The target is a bacterial catechol 2,3-dioxygenase: MKKVTGIGGIFFKSKDPEAMRAWYQQHLGLDTNAYGASFEWRDAADPEKKGTTQWSPFAESTGYFAPSEKEFMINYRVENLEALVAELQQSGVTILDGIETYDYGKFVHILDAEGNKIELWEPVD

The starting design is an 86-residue minibinder: GLTAAQKTKIMNGVEPLLVWLHGGATQSRNEAKTGEDKAEVVAKLEKILKSAKITKKMANGVDDPFYASAGDLITLVKKLIKEVKQ

The two are predicted to dock like this:
Amino acid sequence: MKKVTGIGGIFFKSKDPEAMRAWYQQHLGLDTNAYGASFEWRDAADPEKKGTTQWSPFAESTGYFAPSEKEFMINYRVENLEALVAELQQSGVTILDGIETYDYGKFVHILDAEGNKIELWEPVD
Amino acid sequence: GLTAAQKTKIMNGVEPLLVWLHGGATQSRNEAKTGEDKAEVVAKLEKILKSAKITKKMANGVDDPFYASAGDLITLVKKLIKEVKQ
Repeated sequence: MKKVTGIGGIFFKSKDPEAMRAWYQQHLGLDTNAYGASFEWRDAADPEKKGTTQWSPFAESTGYFAPSEKEFMINYRVENLEALVAELQQSGVTILDGIETYDYGKFVHILDAEGNKIELWEPVD
Repeated sequence: GLTAAQKTKIMNGVEPLLVWLHGGATQSRNEAKTGEDKAEVVAKLEKILKSAKITKKMANGVDDPFYASAGDLITLVKKLIKEVKQ
């Protein structure tokens, strides 16, 4: 059973998120909405299984990336979040919050070995 | 009553909630265009609509600058539901 199953999100700080979305739409053809773009894909082994990767610039003032001082945060899709968190706790990985459950999945935040904040996401189809 | 810690958690989460809900709405719109079951698409959009209304209430409760954006999402999702049901 895989722990991480894919990239779920690419988030980065921007001084002007609206202008950045427009730049990517104009020059690279991203299909942007009011907050970013959603990249839809199919699993290579099971093409009927869908997934998405969210791409979004965030305002520089966002607290979403704290306590990391990096200008980005990566979201990783996870097959079983509770099981992964239990293993990470035993291994001494820094876990920043509790598992939060929403209609679109479960989320938790951790720090990697260099203090980059990581968002772990168990999606719901 | 929300505690100060709860309000801070909500404020830190409003922008990312809107990011994810917009993403879900986009995905549901695209599923409707590719022939997915209309009832399933509407059900997903109804869940997104409910979450957007909660997010707007949360944003208003802490004077979050994303309050108007939450309202825009509600309007978008209602429009999508109508279009899918046609």

The site spans a set of target strands and the loops around them. It is rich in aromatic residues, including Phe11, Tyr35, Phe58, Tyr104 and Trp121, with charged ones such as Glu40, Lys50 and Glu100 alongside. The binder meets it mainly through its first helix.

Each candidate is made from the best design so far, called the reference, and compared with it. All structures and outcomes here are computed, not measured.

## Candidate 1: positions 16 and 27

The binder gets alanine in place of Pro16 and valine in place of Gln27, both in the first helix. The proline rests against target Phe58 and Tyr64, the glutamine against target Glu40 and Thr52. Predicted affinity is much higher than for the starting design, and this becomes the reference.

Ala16 keeps the Tyr64 contact and Val27 keeps both partners. Binder Asn12 and Glu15 now reach target Tyr64 and Thr62 respectively, though binder Lys9 loses its salt bridge to target Glu100. Removing a proline plausibly lets the helix settle better, but either substitution could be responsible.

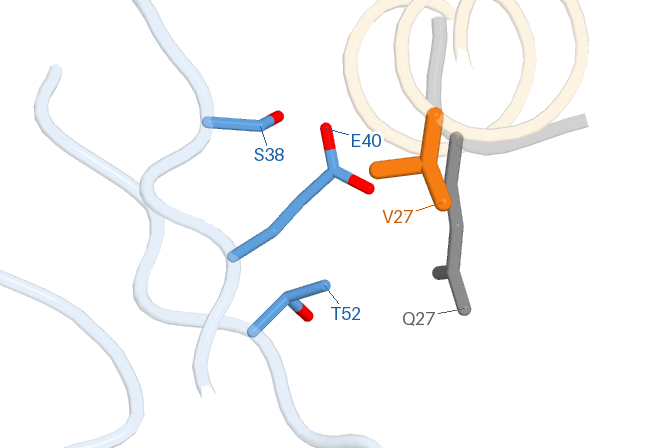
Valine in place of Gln27 near target Ser38, Glu40 and Thr52, with the old side chain gray, the new one orange and target residues blue. The close-ups each come from a single predicted structure, whose polar contacts are dashed; only those that persist from model to model count as bonds in the text.

## Candidate 2: position 34

Arginine goes in place of Thr34, a first-helix residue with no lasting target contact. The computed verdict is a gain, and Arg34 carries forward.

The longer, positive side chain forms a salt bridge with target Glu40. That probably outweighs any repulsion from binder Glu31, which now lies near the same acid.

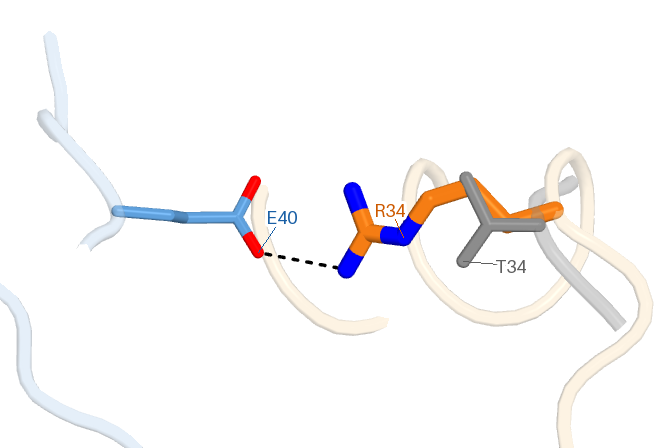
Arginine in place of Thr34, with target Glu40.

## Candidate 3: positions 20 and 27

This candidate has arginine in place of Trp20 and isoleucine in place of Val27. The tryptophan nestles among target Phe11, Gln54, Asn75, Tyr104, Phe107 and Trp121, while the valine touches target Glu40. The prediction is a large regression, so the reference stays.

Arg20 pairs with target Glu119 but retains only Tyr104 and Trp121 of the old partners, while Ile27 adds target Ser38 and Thr52. The likeliest cost is losing a broad ring from an aromatic pocket.

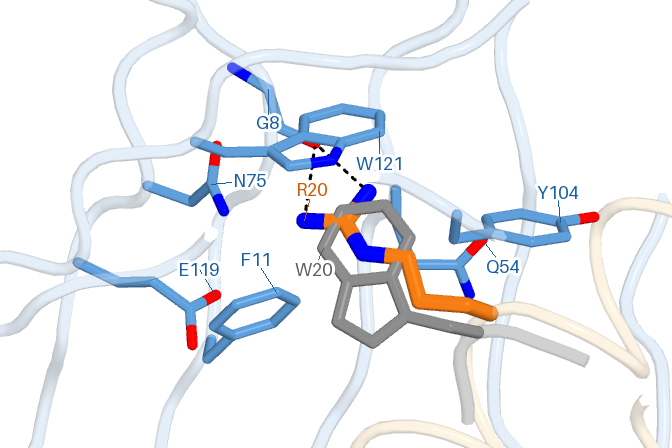
Arginine in place of Trp20, among target residues including Phe11, Tyr104, Glu119 and Trp121.

## Candidate 4: positions 21 and 23

The first helix takes isoleucine in place of Leu21, which leans on target Tyr104, and tyrosine in place of Gly23, which grazes target Asn33, Ser38 and Gln54. Per the model, the pair probably impairs recognition severely, and it is dropped.

Ile21 still meets Tyr104, and Tyr23 reaches target Thr52 and Trp121. However, binder Asn12, His22 and Val27 each lose an interaction, suggesting that a ring at the glycine position nudges the helix out of place.

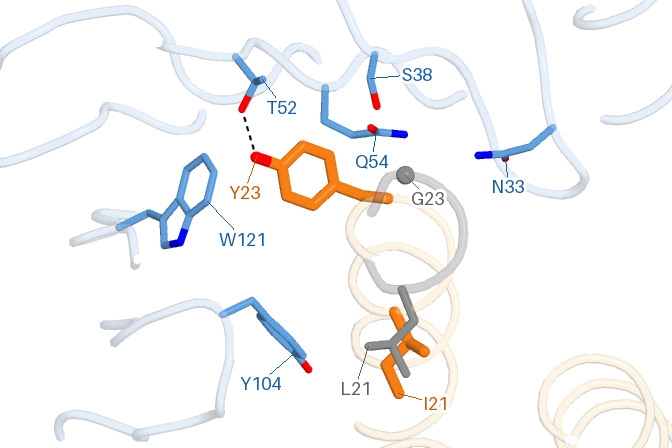
Tyrosine in place of Gly23 and isoleucine in place of Leu21, near target Asn33, Thr52, Tyr104 and Trp121.

## Candidate 5: positions 13 and 17

In the same helix, lysine goes in place of Gly13, which has no steady partner, and alanine in place of Leu17, which contacts target Tyr102 and Tyr104. Predicted affinity is much higher, making this the new reference.

Lys13 forms a salt bridge with target Glu100, while Ala17 only brushes Tyr104. The charge pair, a helix steadied by losing a glycine, or relief of crowding at position 17 could each contribute.

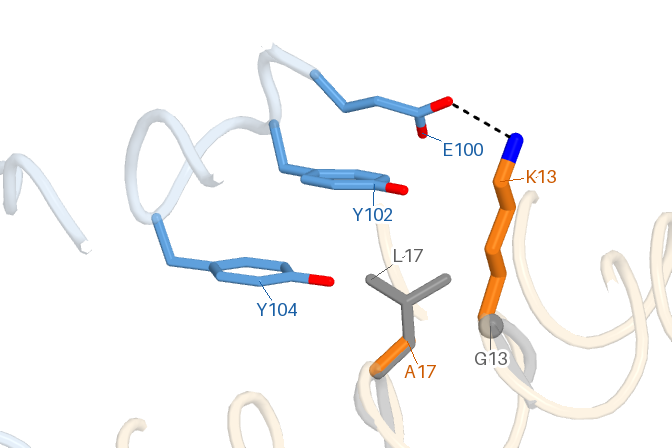
Alanine in place of Leu17 and lysine in place of Gly13, with target Glu100, Tyr102 and Tyr104.

## Candidate 6: positions 13 and 19

Tyrosine comes in place of Lys13, the partner of target Glu100, and tryptophan in place of Val19, which sits against target Tyr35, Gln54, Ser56 and Phe58. The computed verdict is a heavy loss, and neither is kept.

Tyr13 trades the salt bridge for contact with target Tyr102, and Trp19 swaps Gln54 for target Phe11. Binder Asn12 and Glu15 lose their hydrogen bonds to the target, so the bulky tryptophan may be lifting that stretch of helix.

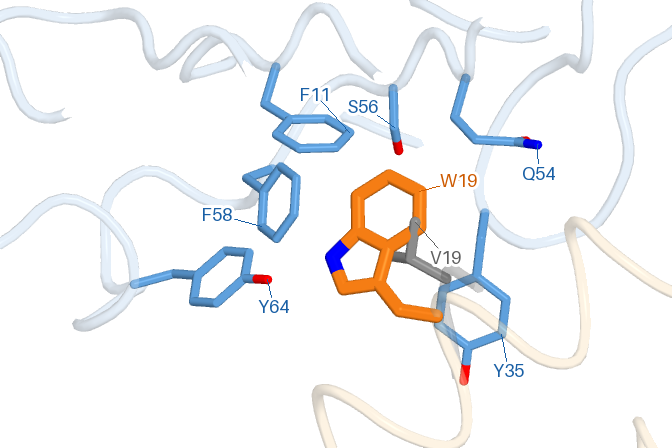
Tryptophan in place of Val19, near target Phe11, Tyr35, Ser56 and Phe58.

## Candidate 7: positions 13 and 20

Tyrosine again stands in place of the salt-bridging Lys13, now with histidine in place of Trp20 in the target's aromatic pocket. The prediction is a regression from the reference, which is retained.

Tyr13 again meets target Tyr102. His20 touches target Tyr104 and Phe107 and hydrogen-bonds to Glu119, but its smaller ring probably leaves the pocket underfilled.

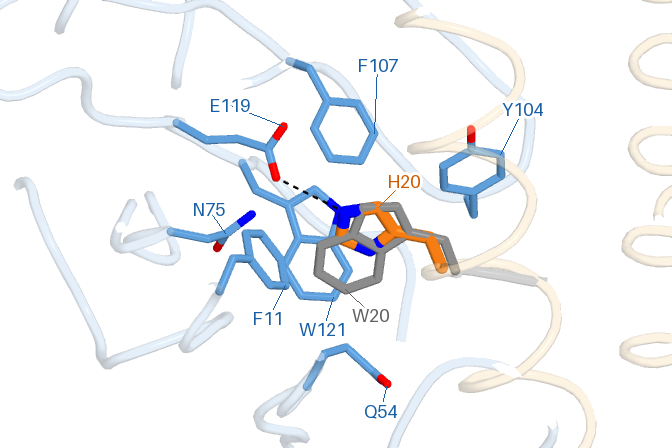
Histidine in place of Trp20, near target Phe11, Tyr104, Phe107, Glu119 and Trp121.

## Candidate 8: positions 18 and 22

The substitutions are alanine in place of Leu18 and arginine in place of His22. Both old residues touch target Tyr35 from the first helix, and His22 also meets target Asn33, with a backbone hydrogen bond. Per the model, recognition probably suffers greatly, so the reference holds.

Both new residues still reach Tyr35, but the hydrogen bond is gone. That loss, or thinner cover over the tyrosine ring, may explain the drop.

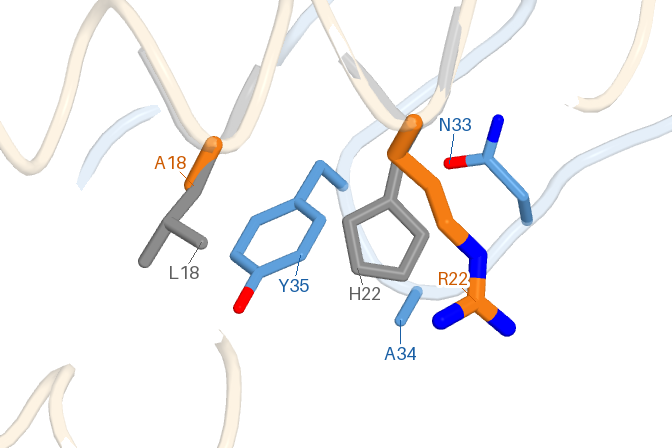
Arginine in place of His22 and alanine in place of Leu18, with target Asn33, Ala34 and Tyr35.

## Candidate 9: positions 36 and 66

Tryptophan goes in place of Glu36, a loop residue paired with target Lys50, and glutamate in place of Phe66, which skims target Tyr35 from the third helix. Predicted affinity is much lower, and both are discarded.

No reliable bound arrangement emerges, so the new contacts are unknown. Removing a salt bridge and putting charge in a hydrophobic spot are both possible causes.

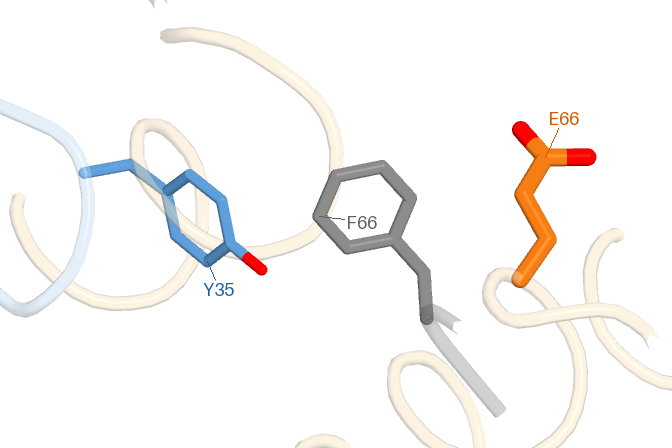
Glutamate in place of Phe66, laid onto the reference's pose beside target Tyr35.

## Candidate 10: positions 22 and 69

This candidate carries tyrosine in place of His22, beside target Asn33 and Tyr35, and aspartate in place of Ser69, which hydrogen-bonds to that same Tyr35 from the third helix. The computed verdict is a gain, and both join the reference.

Tyr22 preserves the histidine's interactions and adds target Ala34. Asp69 keeps the hydrogen bond and now presses against Tyr35, as does binder Phe66. Together the substitutions seem to enclose this target ring more snugly.

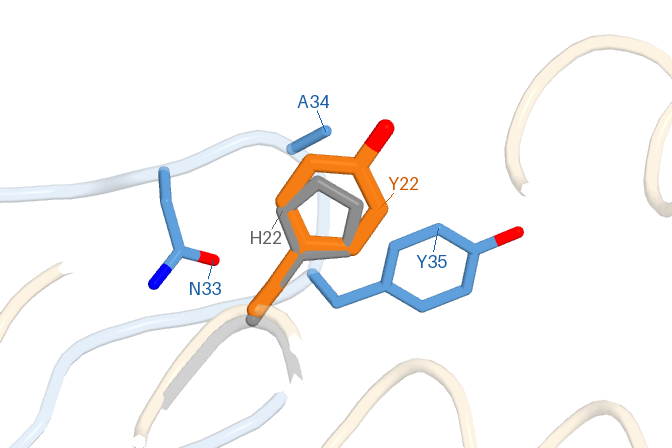
Tyrosine in place of His22, with target Asn33, Ala34 and Tyr35.

## Candidate 11: positions 31 and 47

Lysine goes in place of binder Glu31, which pairs with target Lys50 but lies near target Glu40. Leucine goes in place of Lys47, a second-helix residue grazing target Asp103. The prediction is essentially no change, and the reference stays.

Both new side chains make only glancing contact. Binder Lys44 gains a hydrogen bond to the backbone of target Asp125, while binder Asn30 loses its own to Glu40. The gains and losses may simply cancel.

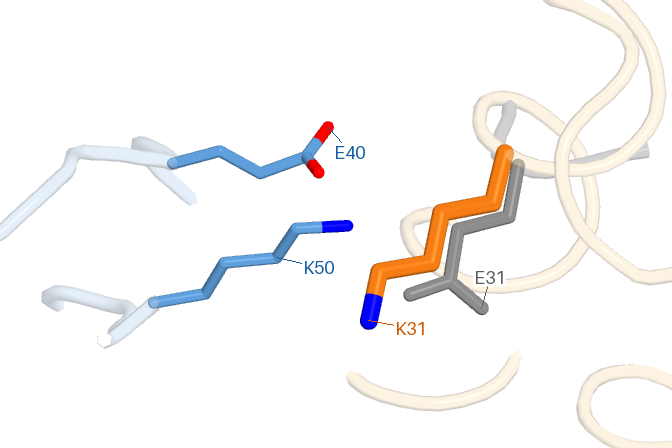
Lysine in place of Glu31, with target Glu40 and Lys50.

## Candidate 12: positions 22 and 72

Tryptophan comes in place of Tyr22, which covers target Asn33, Ala34 and Tyr35, and asparagine in place of Asp72, a third-helix residue with no steady target contact. Per the model, recognition probably remains about the same, and neither is adopted.

Trp22 reproduces the tyrosine's contacts and Asn72 adds none. Position 22 apparently has room for either ring.

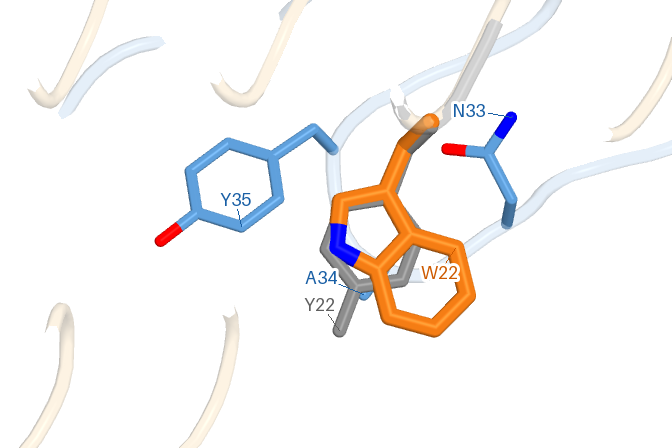
Tryptophan in place of Tyr22, with target Asn33, Ala34 and Tyr35.

## Candidate 13: positions 13 and 19

Isoleucine goes in place of both Lys13, paired with target Glu100, and Val19, seated against target Tyr35, Gln54, Ser56 and Phe58. Predicted affinity is similar, leaving the reference unchanged.

Ile19 keeps all the valine's partners, while Ile13 gives up the salt bridge and just brushes target Tyr102. Either that bridge matters little or the slightly larger residue at 19 compensates.

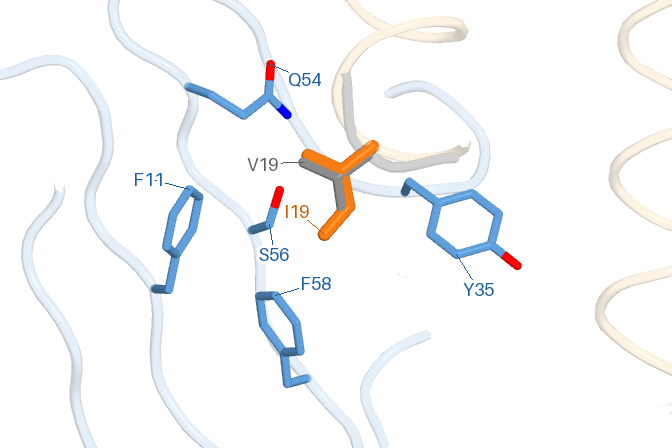
Isoleucine in place of Val19, near target Tyr35, Gln54, Ser56 and Phe58.

## Candidate 14: positions 29 and 66

The binder takes asparagine in place of Arg29, which pairs with target Asp31 from the first helix, and tryptophan in place of Phe66, next to target Tyr35. The computed verdict is a large loss, so both are set aside.

The modelled complex is too uncertain to read. Neutral asparagine cannot replace the salt bridge and tryptophan may crowd its neighbours, but their effects cannot be separated.

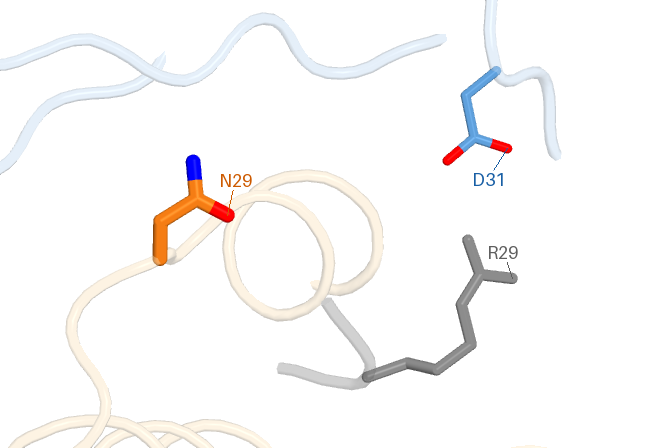
Asparagine in place of Arg29, laid onto the reference's pose beside target Asp31.

## Candidate 15: position 4

Proline goes in place of Ala4, which has no steady contact with the target. The prediction is no real change from the reference, which is kept.

Pro4 finds no partner either. It sits at the very start of the first helix, where proline is usually easy to accommodate.

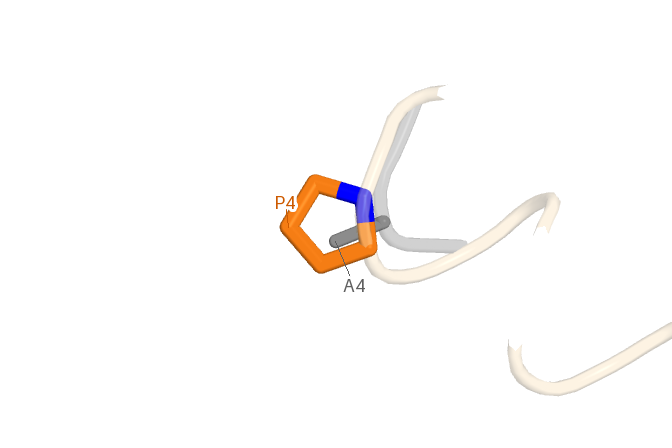
Proline in place of Ala4, with no target residue close enough to draw.

## Candidate 16: positions 3 and 72

Serine comes in place of Thr3, in the opening loop, and asparagine in place of Asp72. Neither old residue holds a target contact. Per the model, the pair probably leaves recognition intact, and the reference stands.

The new residues also stay off the interface, which likely explains the lack of effect.

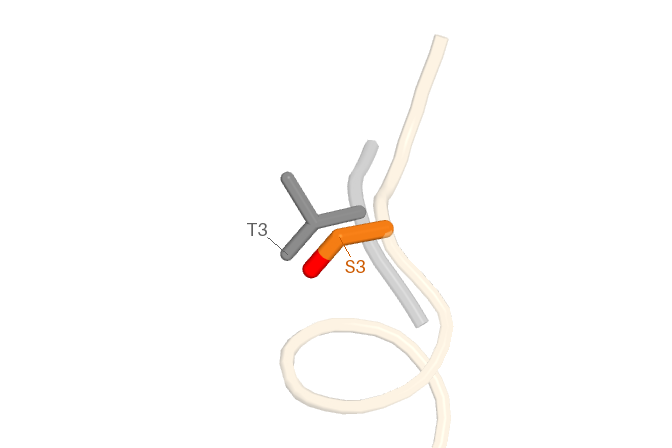
Serine in place of Thr3, with no target residue close enough to draw.

## The best design and what the target wants

Candidate 10 is the best overall, with predicted binding far better than the start: GLTAAQKTKIMNKVEAALVWLYGGATVSRNEAKRGEDKAEVVAKLEKILKSAKITKKMANGVDDPFYADAGDLITLVKKLIKEVKQ

It carries the substitutions to Lys13, Ala16, Ala17, Tyr22, Val27, Arg34 and Asp69, and its interface is modelled with confidence.

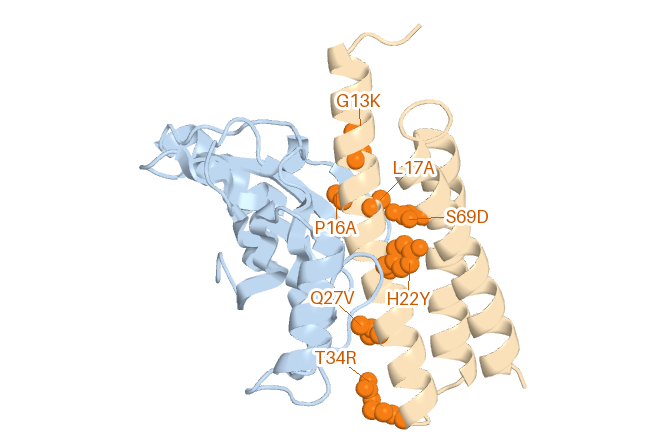
The whole final complex, with the target pale blue, the binder pale orange and side chains that differ from the start as orange spheres.

The predictions favor an interface built on the binder's first helix. Trp20 fills the target's aromatic pocket, and a compact branched residue, valine or isoleucine, suits position 19. Target Tyr35 is best surrounded by binder Leu18, tyrosine or tryptophan at 22, Phe66 and a hydrogen-bonding Asp69. The best design also has small residues at 16, 17 and 23.

Around that core, the predictions favor complementary charges. Binder Arg34 facing target Glu40 is the clearest case, since it is tested alone. Binder Arg29 and Glu36 look worth keeping opposite target Asp31 and Lys50, whereas the salt bridge from binder Lys13 may be optional.

The likely things to avoid, all inferred from paired substitutions, are proline at 16, large rings at 19 or 23, arginine or histidine at 20, and alanine at 18 combined with arginine at 22. Replacing Phe66 while removing the salt bridge at 29 or 36 is also predicted to be very costly.